The target is an acetyltransferase (GNAT) domain-containing protein from Bacteroidota.

Target sequence: MEIISLIDRPELMQPAIQYFWKCWGSASNFKFYEDCILYSVQDKSRLPMFYVLLHEERIVGSYALLTNDIISRQDLMPWLACLYVNEEHRGQGIASQLLQHGLAEANRLGYQQLHLSTDLENFYERKGWLYLTDGYNVMGEAIKIYTCKTAQSSSKSS

Starting minibinder sequence: PEREYFTYIYLETEEGPTPVWVEFPLSELKEEAKKLAKEYGAEEVTVTVQLDEESYISLVLKVDEDGELILKKAYLFSDKDYEGLKRKLEEIFR

Modelled complex:
Amino acid sequence: MEIISLIDRPELMQPAIQYFWKCWGSASNFKFYEDCILYSVQDKSRLPMFYVLLHEERIVGSYALLTNDIISRQDLMPWLACLYVNEEHRGQGIASQLLQHGLAEANRLGYQQLHLSTDLENFYERKGWLYLTDGYNVMGEAIKIYTCKTAQSSSKSS
Amino acid sequence: PEREYFTYIYLETEEGPTPVWVEFPLSELKEEAKKLAKEYGAEEVTVTVQLDEESYISLVLKVDEDGELILKKAYLFSDKDYEGLKRKLEEIFR
Repeated sequence: MEIISLIDRPELMQPAIQYFWKCWGSASNFKFYEDCILYSVQDKSRLPMFYVLLHEERIVGSYALLTNDIISRQDLMPWLACLYVNEEHRGQGIASQLLQHGLAEANRLGYQQLHLSTDLENFYERKGWLYLTDGYNVMGEAIKIYTCKTAQSSSKSS
Repeated sequence: PEREYFTYIYLETEEGPTPVWVEFPLSELKEEAKKLAKEYGAEEVTVTVQLDEESYISLVLKVDEDGELILKKAYLFSDKDYEGLKRKLEEIFR
């Protein structure tokens, strides 16, 4: 299995757009996903970044690094979003691998903290993420915001 | 009466990427891709043919000095056996 940034593999563009849209989209918003993902491949030194997990030439998982995941806390950046693993591949530690890859990528981009929002209980705590606060999605629903350090503090090395 | 395939043609231009959506039989895709590459001044073209809801064949193409398409690689993204169709598309764009 290989985690791939879409900026490096244009042949995956359309399959990936379809994959993200099928996981998260609706009948009316394909153009949102198409536009968002298509233009992310212009500069790998900044957000947004879209990633897929490829297994035997099939997309089996995904996540994104975004400036904001359409969450009320517009002061927090960056966000890990769109984390998904195909049902047949769950229970194999893949979600943890994608999260760790996301932390490393956020660190590479110069961020010391990475945020996500979820309504899941106890999932991200067991993966080392810390509850930060509540926030609100675009529908006005309360959601939990978690944060994680992207790398060890430099104070350990000095 | 040939089956038409929904096809996404990604044209890399000096102004950035430009997607164009077409529906054509496989036998006509090469000429359409050449036409679009010329119209948009593209140097690289990716042709992605949708085979079914979850299945795609992508052809990565370079445009030469004469406007001809040079096939760099073809990819099949599917859990179904479409290798015969992938080979057919490789021959079409050869």

All the structures and binding outcomes here come from computation, and none has been measured.

We begin with S58→R, on the binder's fourth strand. The serine rests against target E11 and hydrogen-bonds to its backbone. This mutant shows a predicted loss in affinity, and the model cannot place it reliably on the target. A site so close to the target's backbone probably has little room for arginine, so we keep the serine.

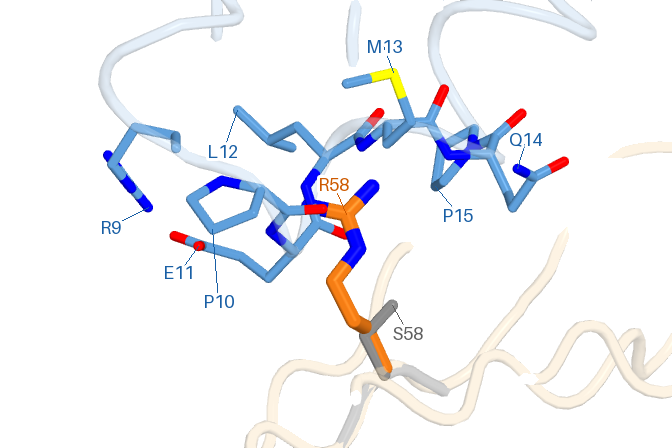
S58→R is laid onto the earlier pose near target E11, with the old side chain gray, the new one orange and target residues blue. Each close-up shows one of several predicted models, with close polar atoms joined by dashes; the description keeps to bonds found in a majority of the models.

Next is F77→I, on the fifth strand, where phenylalanine lies against target E11, L12 and P15. The model says this weakens the interface, and it offers no trustworthy bound structure. Isoleucine is still hydrophobic, so the site may need the reach and flat face of a ring. The starting sequence remains the best design so far.

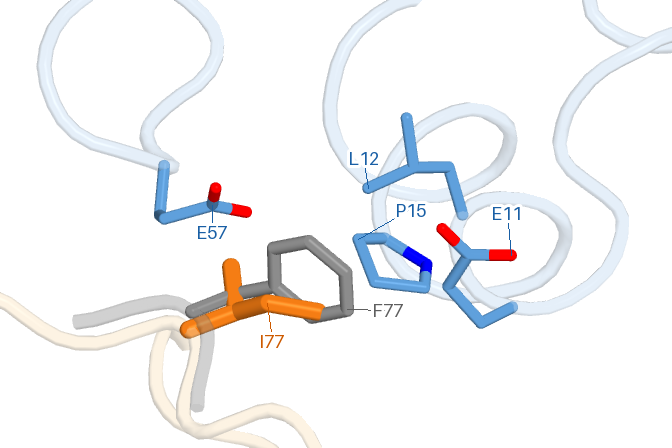
F77→I is shown with target E11, L12, P15 and E57.

Now take Y8→I, on the first strand. This tyrosine both touches target Q14 and hydrogen-bonds to it. With the change made, computed affinity is roughly preserved. Isoleucine gives up the hydrogen bond but stays against Q14, which suggests that packing is enough here. Other contacts come and go, with binder Y10 reaching target P10 and binder P17 reaching target V41. With no clear gain, the change is not carried forward.

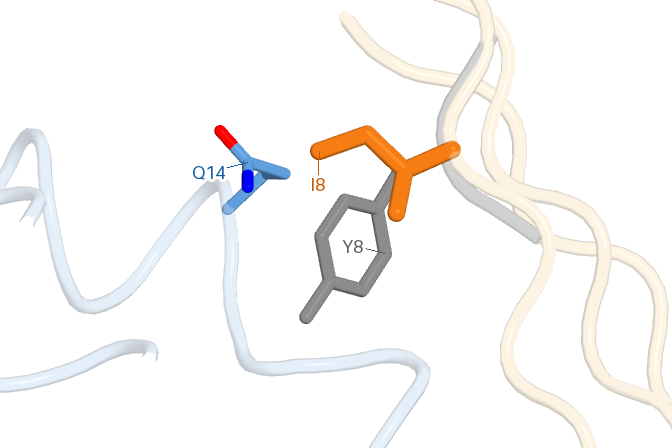
Y8→I appears beside target Q14, with the old binder laid onto the new pose.

What about Y8→Q, which replaces the same ring at target Q14 with an amide? Compared with the best design so far, it is predicted to reduce affinity. No dependable pose emerges, but since isoleucine is tolerated, the likely problem is the loss of nonpolar surface. Tyrosine stays.

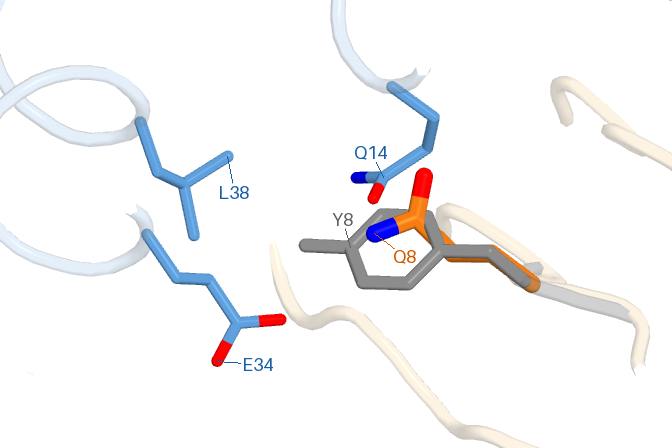
Y8→Q is laid onto the earlier pose near target Q14, E34 and L38.

We return to the fifth strand for Y75→P, replacing a tyrosine that leans on target E11. By the model's account, this mutant may well bind less avidly, and its position on the target is uncertain. Proline removes the ring and also the backbone NH that a strand uses for pairing, so either loss could matter. We leave it behind.

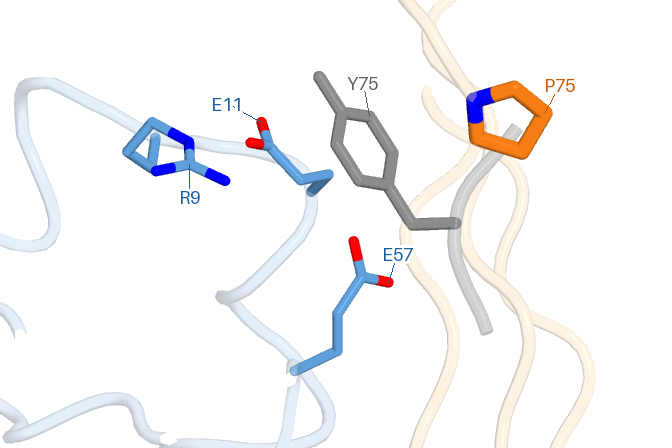
Y75→P is overlaid on the earlier pose beside target R9, E11 and E57.

On the third strand, T48→Q replaces a threonine that sits against target Q14. With glutamine in place, the prediction is that the binder plausibly binds worse. There is no reliable complex to inspect, but threonine is compact and its branched shape suits a strand, while a longer side chain may crowd the target. Threonine is retained.

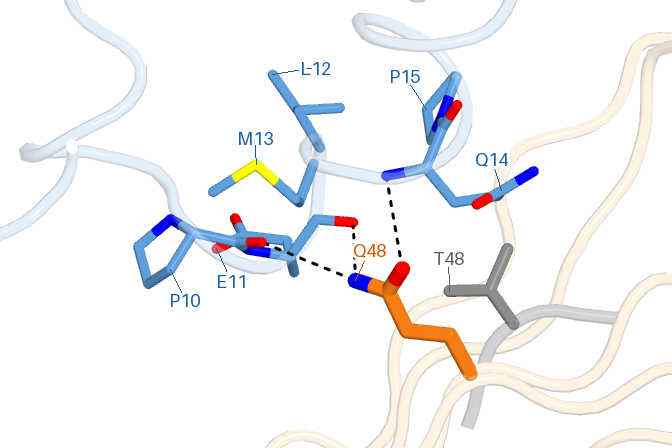
T48→Q is shown with the target stretch from P10 to P15.

Consider Y75→D, again replacing the ring that covers target E11. The computed result is a loss in affinity, with no settled pose. Aspartate would put a negative charge near a glutamate, though the simplest reading of both aspartate and proline is that the ring's packing is missed. The best design so far is unchanged.

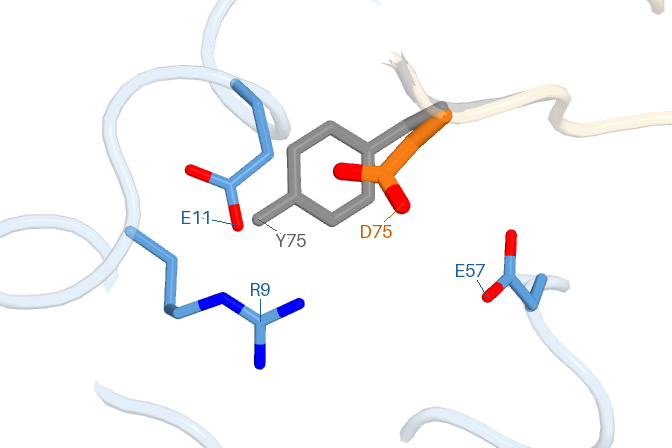
Y75→D is laid onto the earlier pose with target R9, E11 and E57.

With T48→L, the threonine against target Q14 gives way to a hydrophobic residue. The model reports a weaker interface and cannot dock the mutant with any certainty. Leucine and glutamine differ in polarity, but both are larger than threonine and neither branches at the beta carbon. Size or shape is therefore the likelier issue, and we keep threonine.

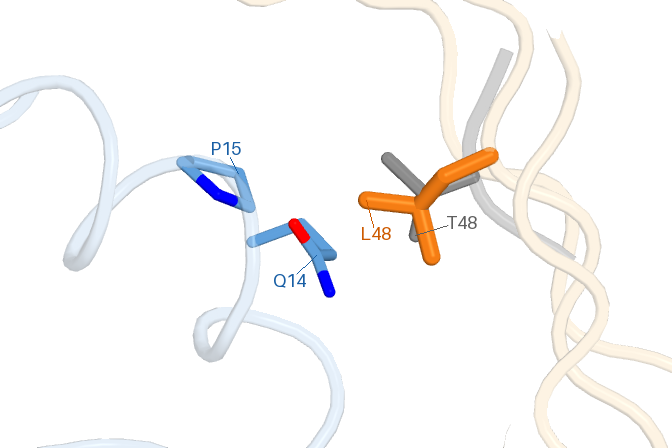
T48→L appears next to target Q14 and P15.

Y8→K puts a positive charge where tyrosine meets target Q14. Here predicted affinity slips, and no convincing pose is found. You might expect the nearby target E34 to welcome lysine, but the three substitutions together suggest that this position prefers nonpolar bulk to a flexible polar chain. Tyrosine again stays.

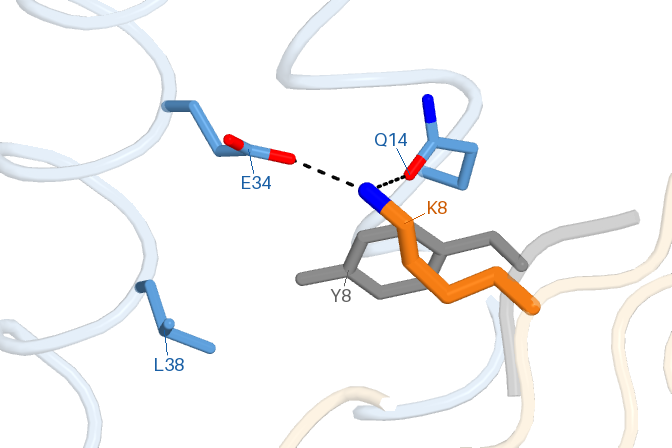
Y8→K is shown among target Q14, E34 and L38.

On the fourth strand, Y56→R replaces a ring lying across target P15 and Q18. Relative to the best design so far, it is expected to reduce affinity. The bound arrangement is unresolved, so we can only infer that arginine makes a poorer cover for this patch of helix than an aromatic ring. We still hold the starting sequence.

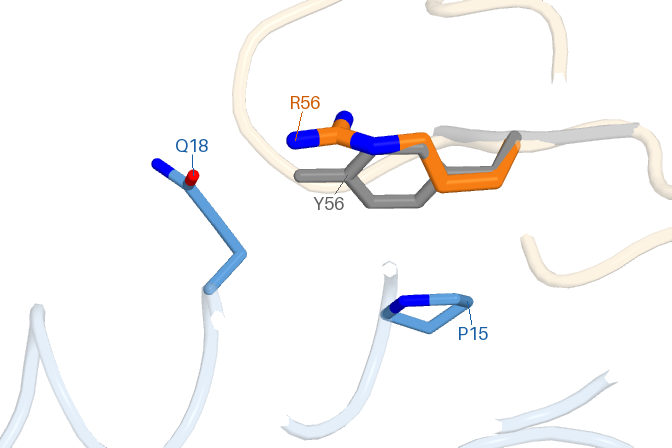
Y56→R is overlaid on the earlier pose at target P15 and Q18.

Now W21→L, on the second strand, where tryptophan touches target E34 and donates a hydrogen bond to it. The model suggests that this mutant may well bind much as before. Leucine makes no persistent target contact, while binder T46 gains contact with target E11 and binder E54 with target K22. Either the tryptophan contributes little or these adjustments compensate. The change is not adopted.

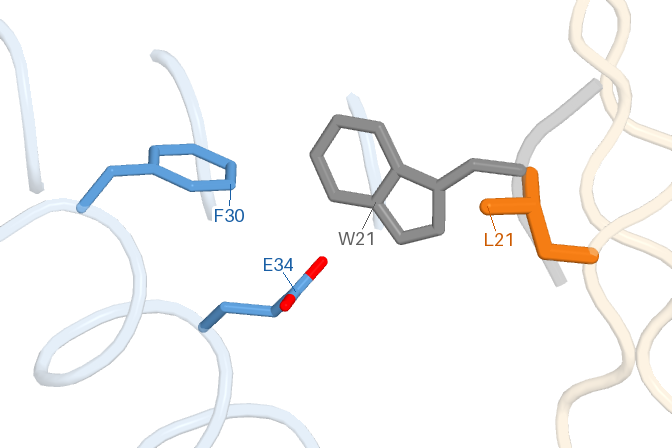
W21→L is shown near target F30 and E34.

On the same strand, P17→V replaces a proline that only grazes target L38, Y39 and Q42. With valine in place, the binder is predicted to bind far better, and this becomes the best design so far. The pose shifts, and valine settles against target P10 and V41, forming a backbone-to-backbone hydrogen bond with V41. Binder E15 makes a similar bond with target K44, binder Y8 hydrogen-bonds to target E34, and binder Y10 meets target P10. Some contacts go, including that of binder Y56 with target P15. Why such a gain? Valine has the backbone NH that proline lacks and favors an extended strand, which probably helps this stretch pair with the target's loop.

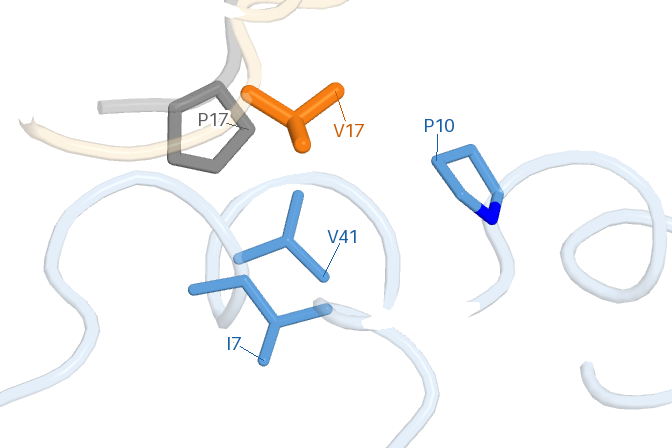
P17→V is shown with target I7, P10 and V41, with the old binder laid onto the new pose.

On that new background comes F77→N, at the ring touching target E11, L12 and P15. The modelled outcome is a large loss in affinity. Asparagine keeps only the P15 contact. Binder S58 also loses its hydrogen bond to the backbone of target E11, and binder K73 its salt bridge to target E57. Together with the isoleucine result, this suggests that a broad aromatic side chain steadies the whole region. Phenylalanine stays.

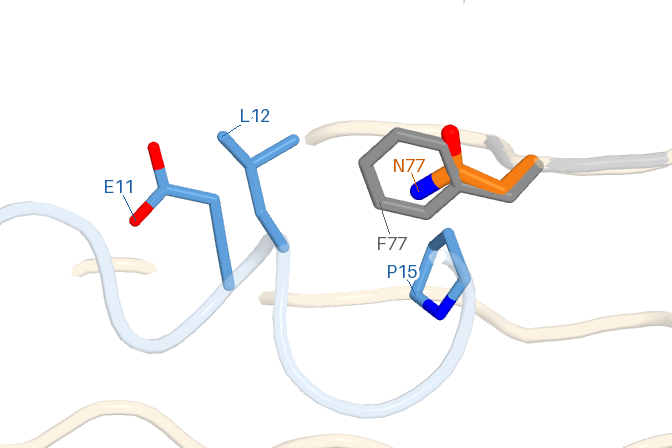
F77→N appears with target E11, L12 and P15.

E44→R reverses a charge on the third strand, at a glutamate with no lasting target contact. The model says it strengthens the interface, so we carry it forward. Arginine makes no lasting contact either, and the salt bridge from binder K73 to target E57 disappears, so the contacts do not explain the gain. One possibility is a more favorable long-range interaction with the acidic target residues D8 and E11.

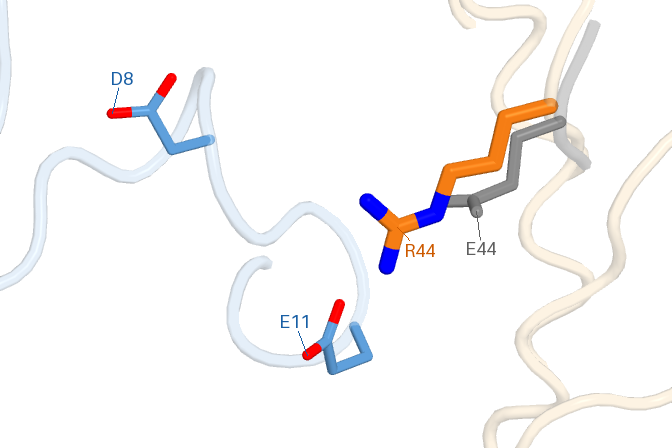
E44→R is shown with target D8 and E11.

On the first strand, E12→F replaces a glutamate that rests on target P10. With this change, predicted affinity falls sharply. Phenylalanine hardly reaches P10, and the pose moves. Binder Y10 leaves target P10 and picks up Q14 and I17, while binder Y8 trades its contacts with target E34 and L38 for one with F30. The bulky ring may not fit the earlier arrangement, so we keep glutamate.

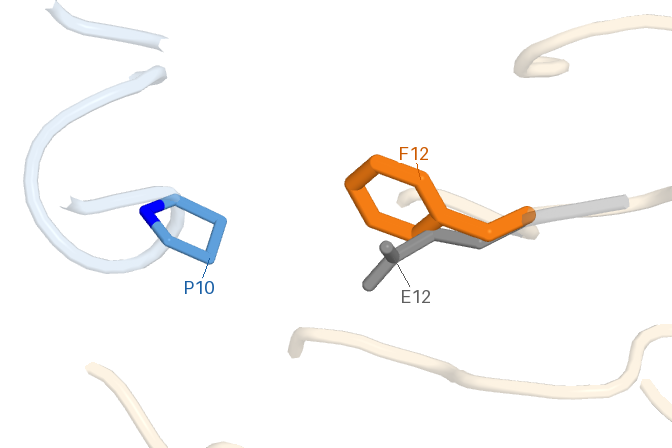
E12→F appears beside target P10, with the old binder laid onto the new pose.

Next is Y56→W. In the best design so far, this tyrosine touches target Q14 and hydrogen-bonds to target Q18. The change is predicted to enhance affinity, and it is kept. Tryptophan gives up the hydrogen bond but spreads across target Q14, P15 and Q18. Recalling the loss with arginine, we can infer that aromatic coverage matters more here than a polar group.

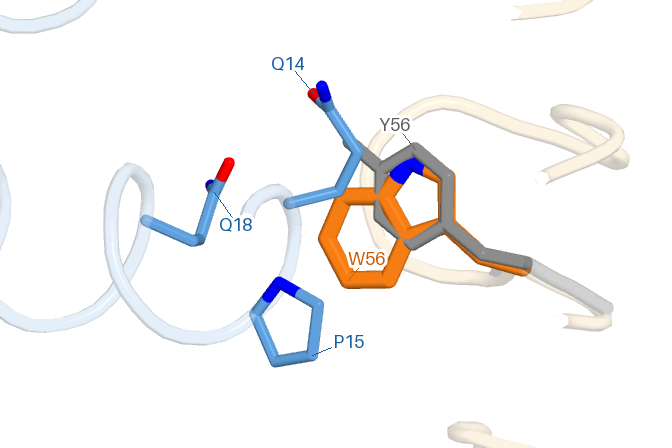
Y56→W is shown against target Q14, P15 and Q18.

W21→I revisits the second strand, where tryptophan now lies against target L38 and Y39. According to the model, this mutant may well bind more avidly, and it becomes the best design so far. Isoleucine only brushes target L38, so direct contacts do not account for the result. As with leucine, the large ring seems dispensable, and isoleucine may suit the strand well. Leucine was tried before the pose shifted, however, so we cannot rank the two directly.

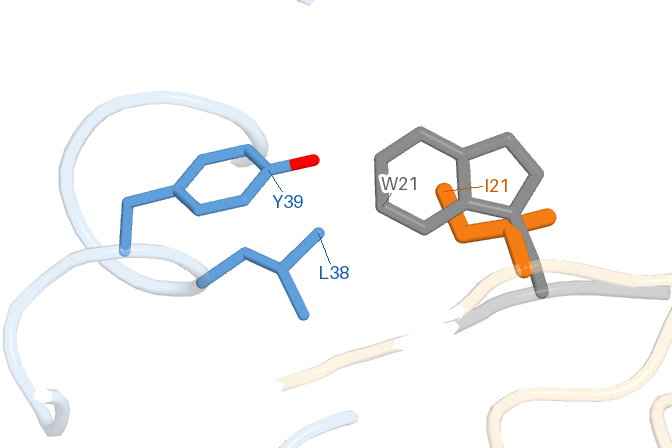
W21→I appears near target L38 and Y39.

E54→D shortens a binder loop residue that hydrogen-bonds to target Q18 and forms a salt bridge with target K22. With aspartate in place, the modelled binder plausibly binds about the same. The bond to Q18 survives and the salt bridge goes, while binder E53 gains a backbone hydrogen bond with target Q18. The bridge may be worth little, or the new bond may offset it. Glutamate is retained.

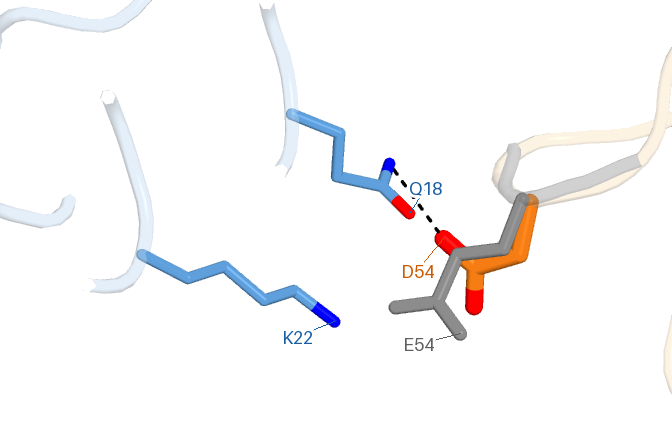
E54→D is shown with target Q18 and K22.

The best design overall is P17→V + W21→I + E44→R + Y56→W. It is predicted to bind far better than the starting sequence, and its interface is modelled with confidence.

Final sequence: PEREYFTYIYLETEEGVTPVIVEFPLSELKEEAKKLAKEYGAERVTVTVQLDEESWISLVLKVDEDGELILKKAYLFSDKDYEGLKRKLEEIFR

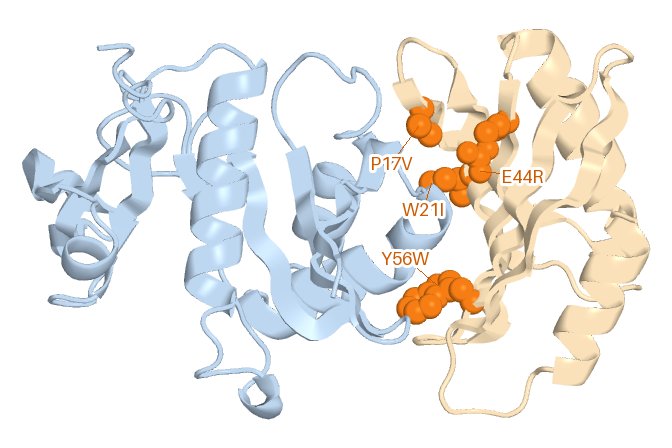
The whole final complex shows the target in pale blue, the binder in pale orange and the side chains that differ from the start as orange spheres.

So what does this target want from a binder? The predictions favor, above all, a strand-forming hydrophobic residue such as valine at binder position 17, touching target P10 and V41, with binder backbone bonded to target V41 and K44. They favor aromatic cover for the target's helical stretch from P10 to Q18, with tryptophan at binder position 56, tyrosine at 75 and phenylalanine at 77. Binder Y8 and Y10 span target Q14 and L38, and position 8 also tolerates isoleucine in the starting design. Among these rings, compact threonine and serine suit binder positions 48 and 58. At the margins, the model prefers isoleucine at binder position 21 and arginine at 44, for less certain reasons, and accepts either acidic residue at 54.

On the binder, the predictions argue against proline at 17 or 75, longer side chains at 48 or 58, flexible polar residues at 8, phenylalanine at 12, and giving up the rings at 56, 75 or 77.